A binder for this site has to cover a largely hydrophobic surface while accommodating the charges and backbone polar groups scattered among the greasy side chains. The site belongs to an HTH LytTR-type domain-containing protein from Thermobacillus and spans strands, loops and helices.

Target sequence: MVVARDEDGKSGLVELDVMEILKFTTDKTRILIHTKNDVYYFPFDSLEKIQNVLQALNLPFVRADRGNLVNIDKVIEIDEKYAKVYFEGDKPGELGKEATVSRPTNYRRILDLFRERQGRKNE

Starting binder, a helical miniprotein of 69 residues: NFPSNLSFFEILVLSIISYVAKQLGIKKVSKKTIKKVIKEAEKYGDDLADDPEKLKKLIKKARKIIKSQ

Here is the predicted structure of the unmutated complex.
């Protein structure tokens, strides 16, 4: 996936492995692309457009709320009390970056997807 | 305010090319092949990112073009 190193794009474009992406977020003016240790920028103005592309590529990104599109395959824990998902940190099993989940619209679907994947791992 | 002469449409198409090439085990896509895929994508118009069916069709064509480079 081709992304920018900084918000102005002055440092040029870089190719990013889409499976290293934990989440896409928006600050209403741009798309931010989050990996384990870095943040990159994308010139799209809509998470919906990115979601359409990722869906057409059969990639495991799901909408968590208005500002978060998350890679469900990278989520290692769900905090039910605060409606958040956690990605893996620097060490195996360590909690790292997080994303909020909208309770009214997305929480149940994300919880179900996460539990389904955990059920598969336990078989 | 994005500084590249590349439109976000072209950056979108480059991202599709990158992912498809990786799926095919292709490390480098020639500039000629990139131009062919961009020209194919232009046939779908400016609303490409809003239409999942157009995106699926483009991805299918891009796979063939990249595989045959």

In the starting design, the binder's first helix ran across target residues including Val2, Leu13, Phe42, Pro43 and Phe44, while its third helix lay against the target helix bearing Asn52, Val53, Ala56 and Leu57. All structures and binding outcomes here were predicted by computer, not measured.

The first candidate changed binder Leu12 to Trp, and its predicted binding was weaker than the starting design's. Leucine, in the first helix, had nestled against target Phe44 and Val53. The tryptophan could not be placed reliably, so crowding by its large ring is only a plausible explanation. Leu12 stayed.

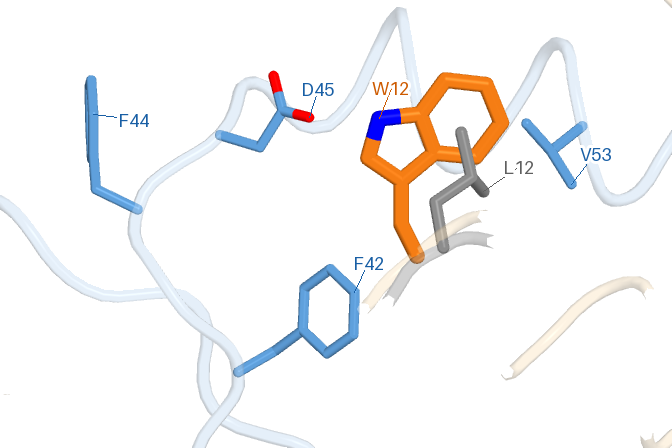
Binder Leu12 to Trp, with the old side chain in gray, the new one in orange, and target Phe42, Phe44, Asp45 and Val53 in blue. Dashes in these pictures mark polar contacts in a single prediction; only those that persist from model to model count as bonds in the text.

Binder Phe8 to Lys was predicted to be strongly stabilizing for binding. Both side chains touched target Pro43 and Phe44 from the first helix, and lysine added a hydrogen bond to the Pro43 backbone. A flexible chain with a polar tip may suit this target loop better than a rigid ring. This candidate became the best design so far.

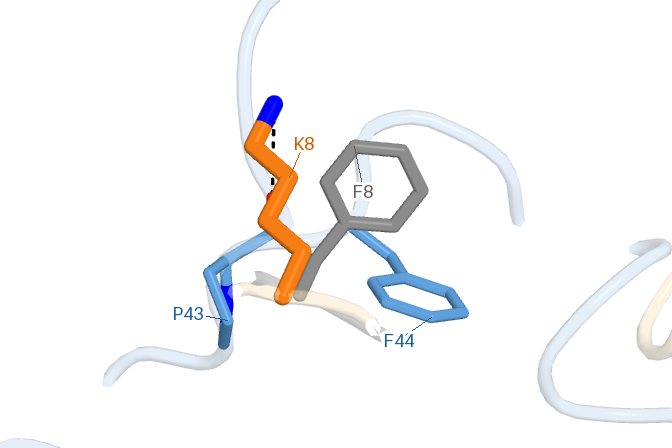
Binder Phe8 to Lys, beside target Pro43 and Phe44.

Changing that new Lys8 to Ser left modelled affinity about where it was. Serine still touched target Pro43 and Phe44 but lacked the hydrogen bond, suggesting that the earlier gain owed more to replacing phenylalanine than to forming that bond. Lys8 was kept.

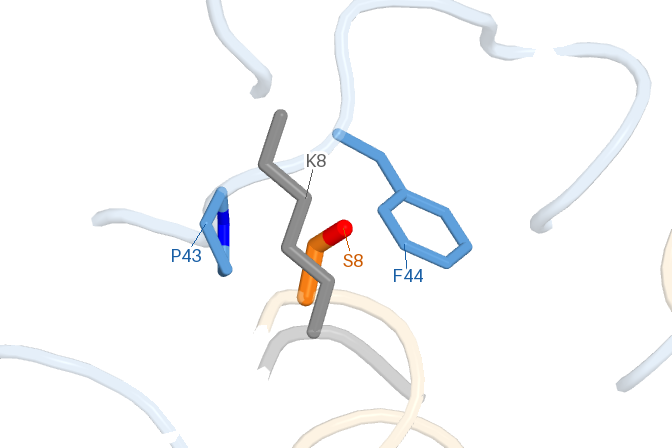
Binder Lys8 to Ser, beside target Pro43 and Phe44.

As a variant of the best design so far, Ile59 to Leu was predicted to be a far weaker binder. Either isomer rested on target Ala56 and Leu57 from the third helix, and binder Leu55 even gained contact with Ala56. The contacts did not explain the loss, though the position of the side chain's branch may matter. Ile59 stayed.

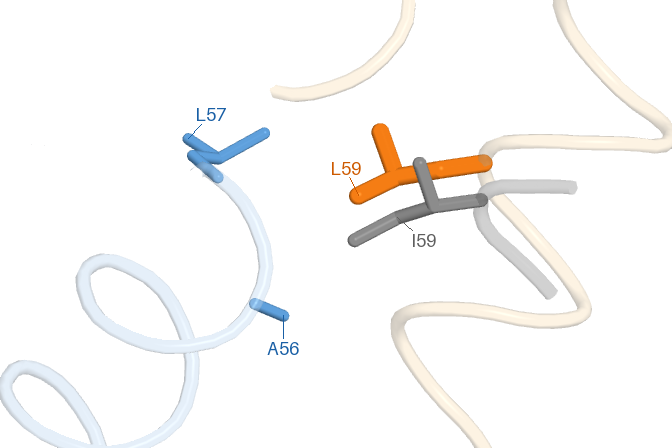
Binder Ile59 to Leu, with target Ala56 and Leu57.

With Ser18 to Leu, the binder ranked above the best design so far in predicted binding. Serine, in the first helix, had hydrogen-bonded to target Glu15, and leucine gave up that bond while staying against the same residue. Glutamate has a hydrocarbon stem, and covering it may be worth more than a hydrogen bond that water can also supply. Leu18 was carried forward.

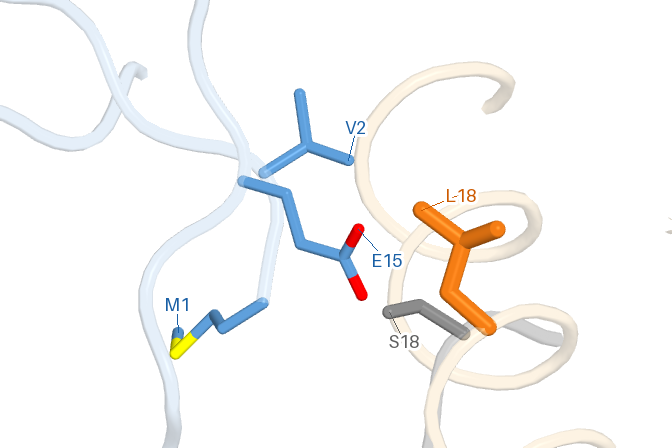
Binder Ser18 to Leu, near target Met1, Val2 and Glu15.

In the candidate changing binder Ser15 to Ile, computed binding was weaker than in the best design so far. This first-helix serine had touched target Met1 and hydrogen-bonded to the backbone of target Val2. Isoleucine kept Met1 and reached target Phe42 but lost the bond. Binder Ile11 also parted from target Val2 and Leu13, and binder Phe2 from target Val14. The small hydroxyl side chain probably held the helix close to the target strands, and Ser15 was retained.

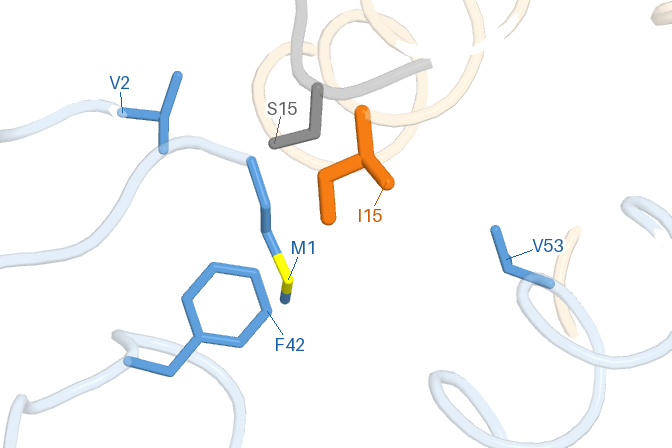
Binder Ser15 to Ile, among target Met1, Val2, Phe42 and Val53.

For binder Tyr19 to Phe, the computed verdict was destabilizing for binding. Both rings reached from the first helix to target Val18, Leu57 and Leu59. The tyrosine hydroxyl had no identified bonding partner on the target, so the contacts left the cost of removing it unexplained. The change was dropped.

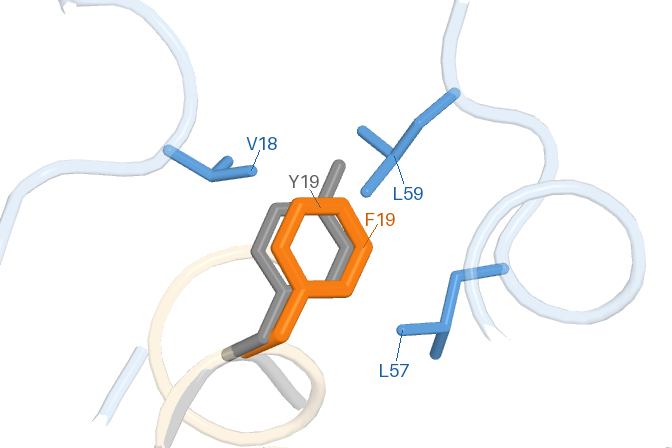
Binder Tyr19 to Phe, facing target Val18, Leu57 and Leu59.

Binder Lys35 to Glu left predicted affinity essentially unchanged. Neither residue made lasting contact with the target from this spot in the second helix, which probably explains why reversing the charge mattered so little. Lys35 stayed.

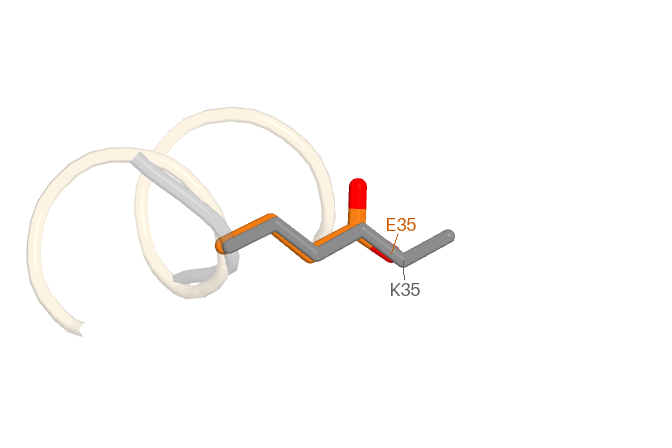
Binder Lys35 to Glu, with no target residue near enough to draw.

The candidate with binder Phe2 changed to Trp was expected to bind about as well as the best design so far. In that design, this loop residue lay across target Val2, Leu13, Val14 and Glu15. Tryptophan let go of Glu15, but its backbone hydrogen-bonded to that of target Leu13, which binder Leu6 now touched too. These differences may have cancelled out, and Phe2 was kept.

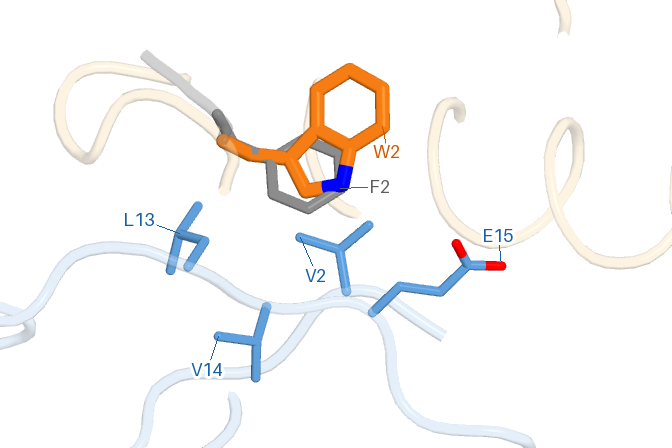
Binder Phe2 to Trp, over target Val2, Leu13, Val14 and Glu15.

With Pro52 to Val, the binder was predicted to rank alongside the best design so far. Proline, in the third helix, touched target Asn52, and valine extended that contact to target Gln55 and Ala56. The broader footprint brought no evident benefit, so Pro52 remained.

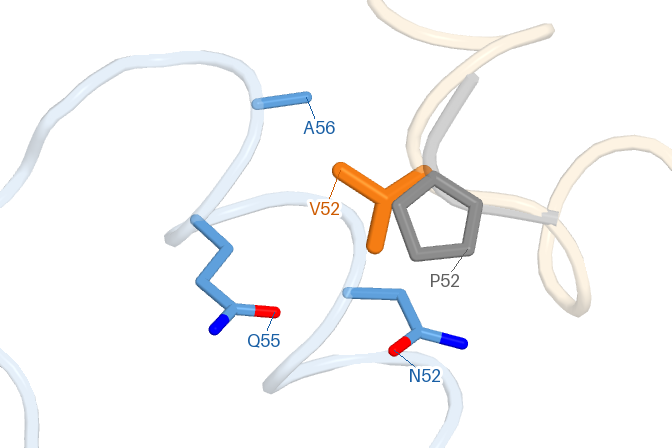
Binder Pro52 to Val, next to target Asn52, Gln55 and Ala56.

When binder Lys36 was changed to Glu, modelled binding was about as strong as before. Like its neighbor in the second helix, this position had no persistent target partner with either charge. The change was not carried forward.

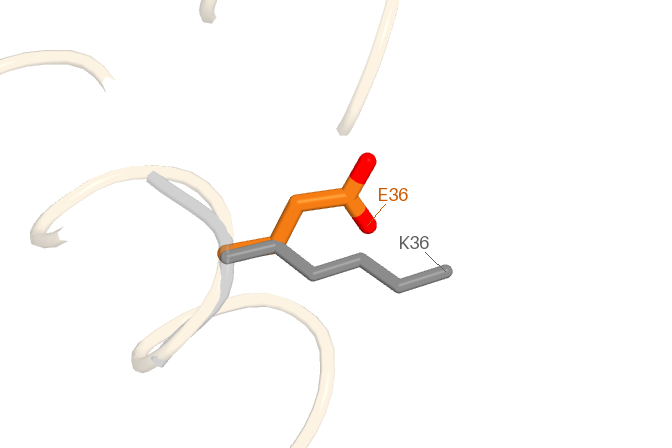
Binder Lys36 to Glu, with no target residue close enough to appear.

Binder Tyr19 to Met was predicted to stabilize binding. Methionine stayed against target Val18 and Leu57 but no longer reached Leu59, and binder Gln23 gained a hydrogen bond to the backbone of target Leu57. Meanwhile, binder Lys8 lost touch with target Phe44, and binder Leu12 with target Val53. A nonaromatic side chain may fit this hydrophobic patch more comfortably than either ring, letting the helix settle differently. Met19 joined the best design so far.

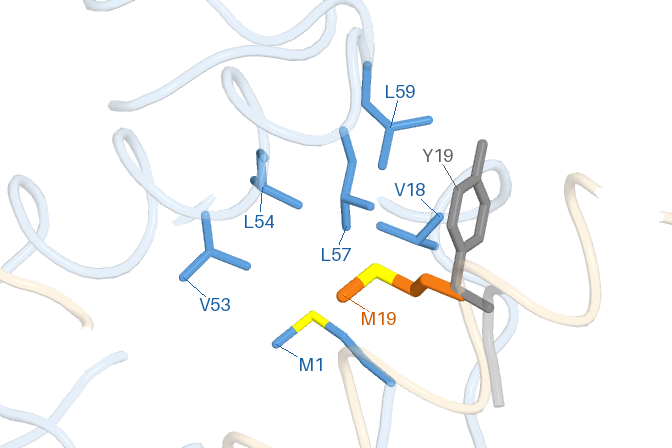
Binder Tyr19 to Met, with target residues including Val18, Leu57 and Leu59.

Changing binder Ile16 to Asn left computed affinity far lower. Isoleucine, in the first helix, had pressed against target Val53, whereas asparagine only grazed Val53 and Leu57. The likely cost was lost hydrophobic packing, together with a polar amide facing side chains that cannot hydrogen-bond to it. Ile16 stayed.

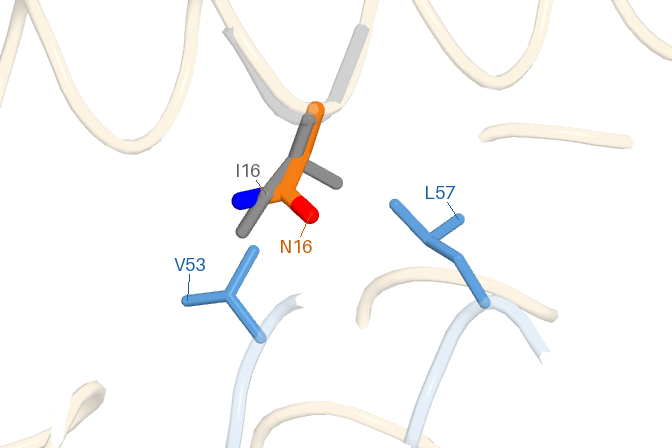
Binder Ile16 to Asn, opposite target Val53 and Leu57.

The candidate with binder Met19 changed to Val was predicted to be about equally effective. Valine maintained contact with target Val18 and Leu57, and binder Leu12 regained target Val53. Methionine's length and sulfur therefore seemed dispensable, but without a clear gain Met19 was kept.

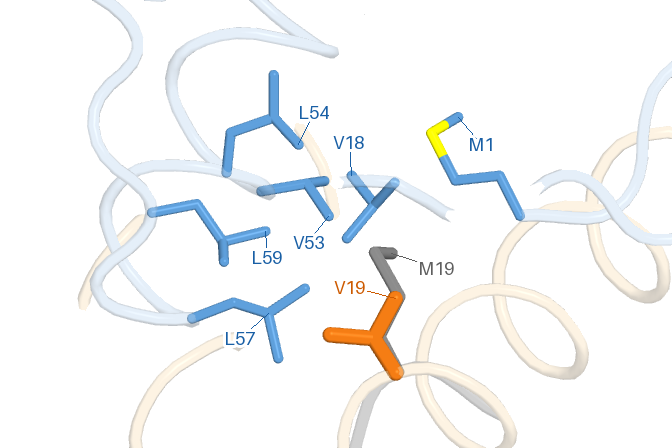
Binder Met19 to Val, near target Val18, Val53 and Leu57.

With Met19 to Ile, the binder also ranked level with the best design so far in predicted binding. Isoleucine met target Val18 and Leu57, and binder Leu12 again recovered target Val53. This supported the inference that the patch accepts aliphatic side chains of several shapes. Met19 remained.

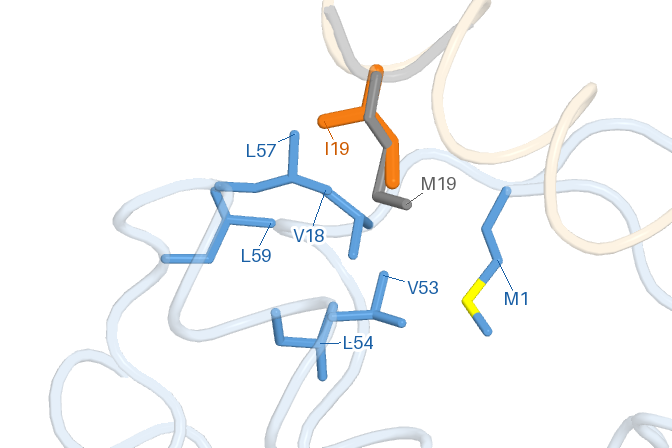
Binder Met19 to Ile, near target Val18, Val53 and Leu57.

In the candidate changing binder Ala49 to Phe, predicted binding was about as strong as in the best design so far. This loop position kept its contact with target Lys49 and the hydrogen bond from its own backbone to target Asn52, while adding target Val53. Binder Lys8 regained target Phe44 and binder Leu12 picked up target Phe42 and Val53, but binder Ile11 lost target Pro43. The ring apparently rearranged the packing without improving it, so Ala49 stayed.

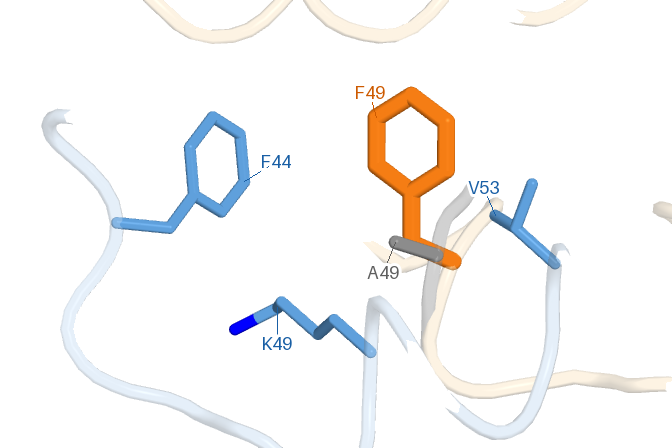
Binder Ala49 to Phe, with target Phe44, Lys49 and Val53.

The best design overall combined Phe8 to Lys, Ser18 to Leu and Tyr19 to Met. It was predicted to bind far better than the starting design, and its interface was modelled with confidence.

Final sequence: NFPSNLSKFEILVLSIILMVAKQLGIKKVSKKTIKKVIKEAEKYGDDLADDPEKLKKLIKKARKIIKSQ

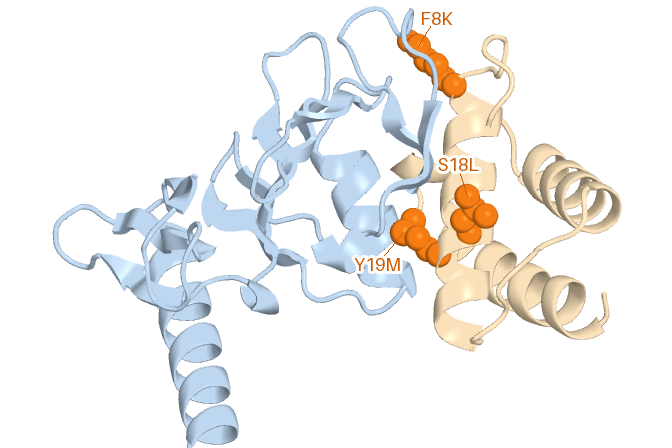
The final complex, with the target in pale blue, the binder in pale orange, and the side chains that differ from the start as orange spheres.

For this target, the predictions favored a hydrophobic face on the binder's first helix, with Ile11, Leu12, Leu14 and Ile16 together covering target Val2, Leu13, Phe42 through Phe44, and Val53. They preferred leucine to serine at binder position 18, against target Glu15, and an aliphatic Met, Val or Ile at position 19, against target Val18 and Leu57. Binder Phe2 extended the interface over the target strands, while Leu55 and Ile59 covered the target helix.

Polar groups were favored in particular places: Lys or Ser at binder position 8, beside target Pro43, and serine at 15, bonded to the backbone of target Val2. The final model also held a salt bridge from binder Lys22 to target Asp17 and the hydrogen bond from binder Gln23, though neither residue was varied. The predictions argued against phenylalanine at binder position 8, tryptophan at 12, isoleucine at 15, asparagine at 16, the rings tried at 19, and even the conservative leucine at 59. Larger side chains at 2 and 49, valine at 52 and charge reversals at 35 and 36 were tolerated but offered no predicted advantage.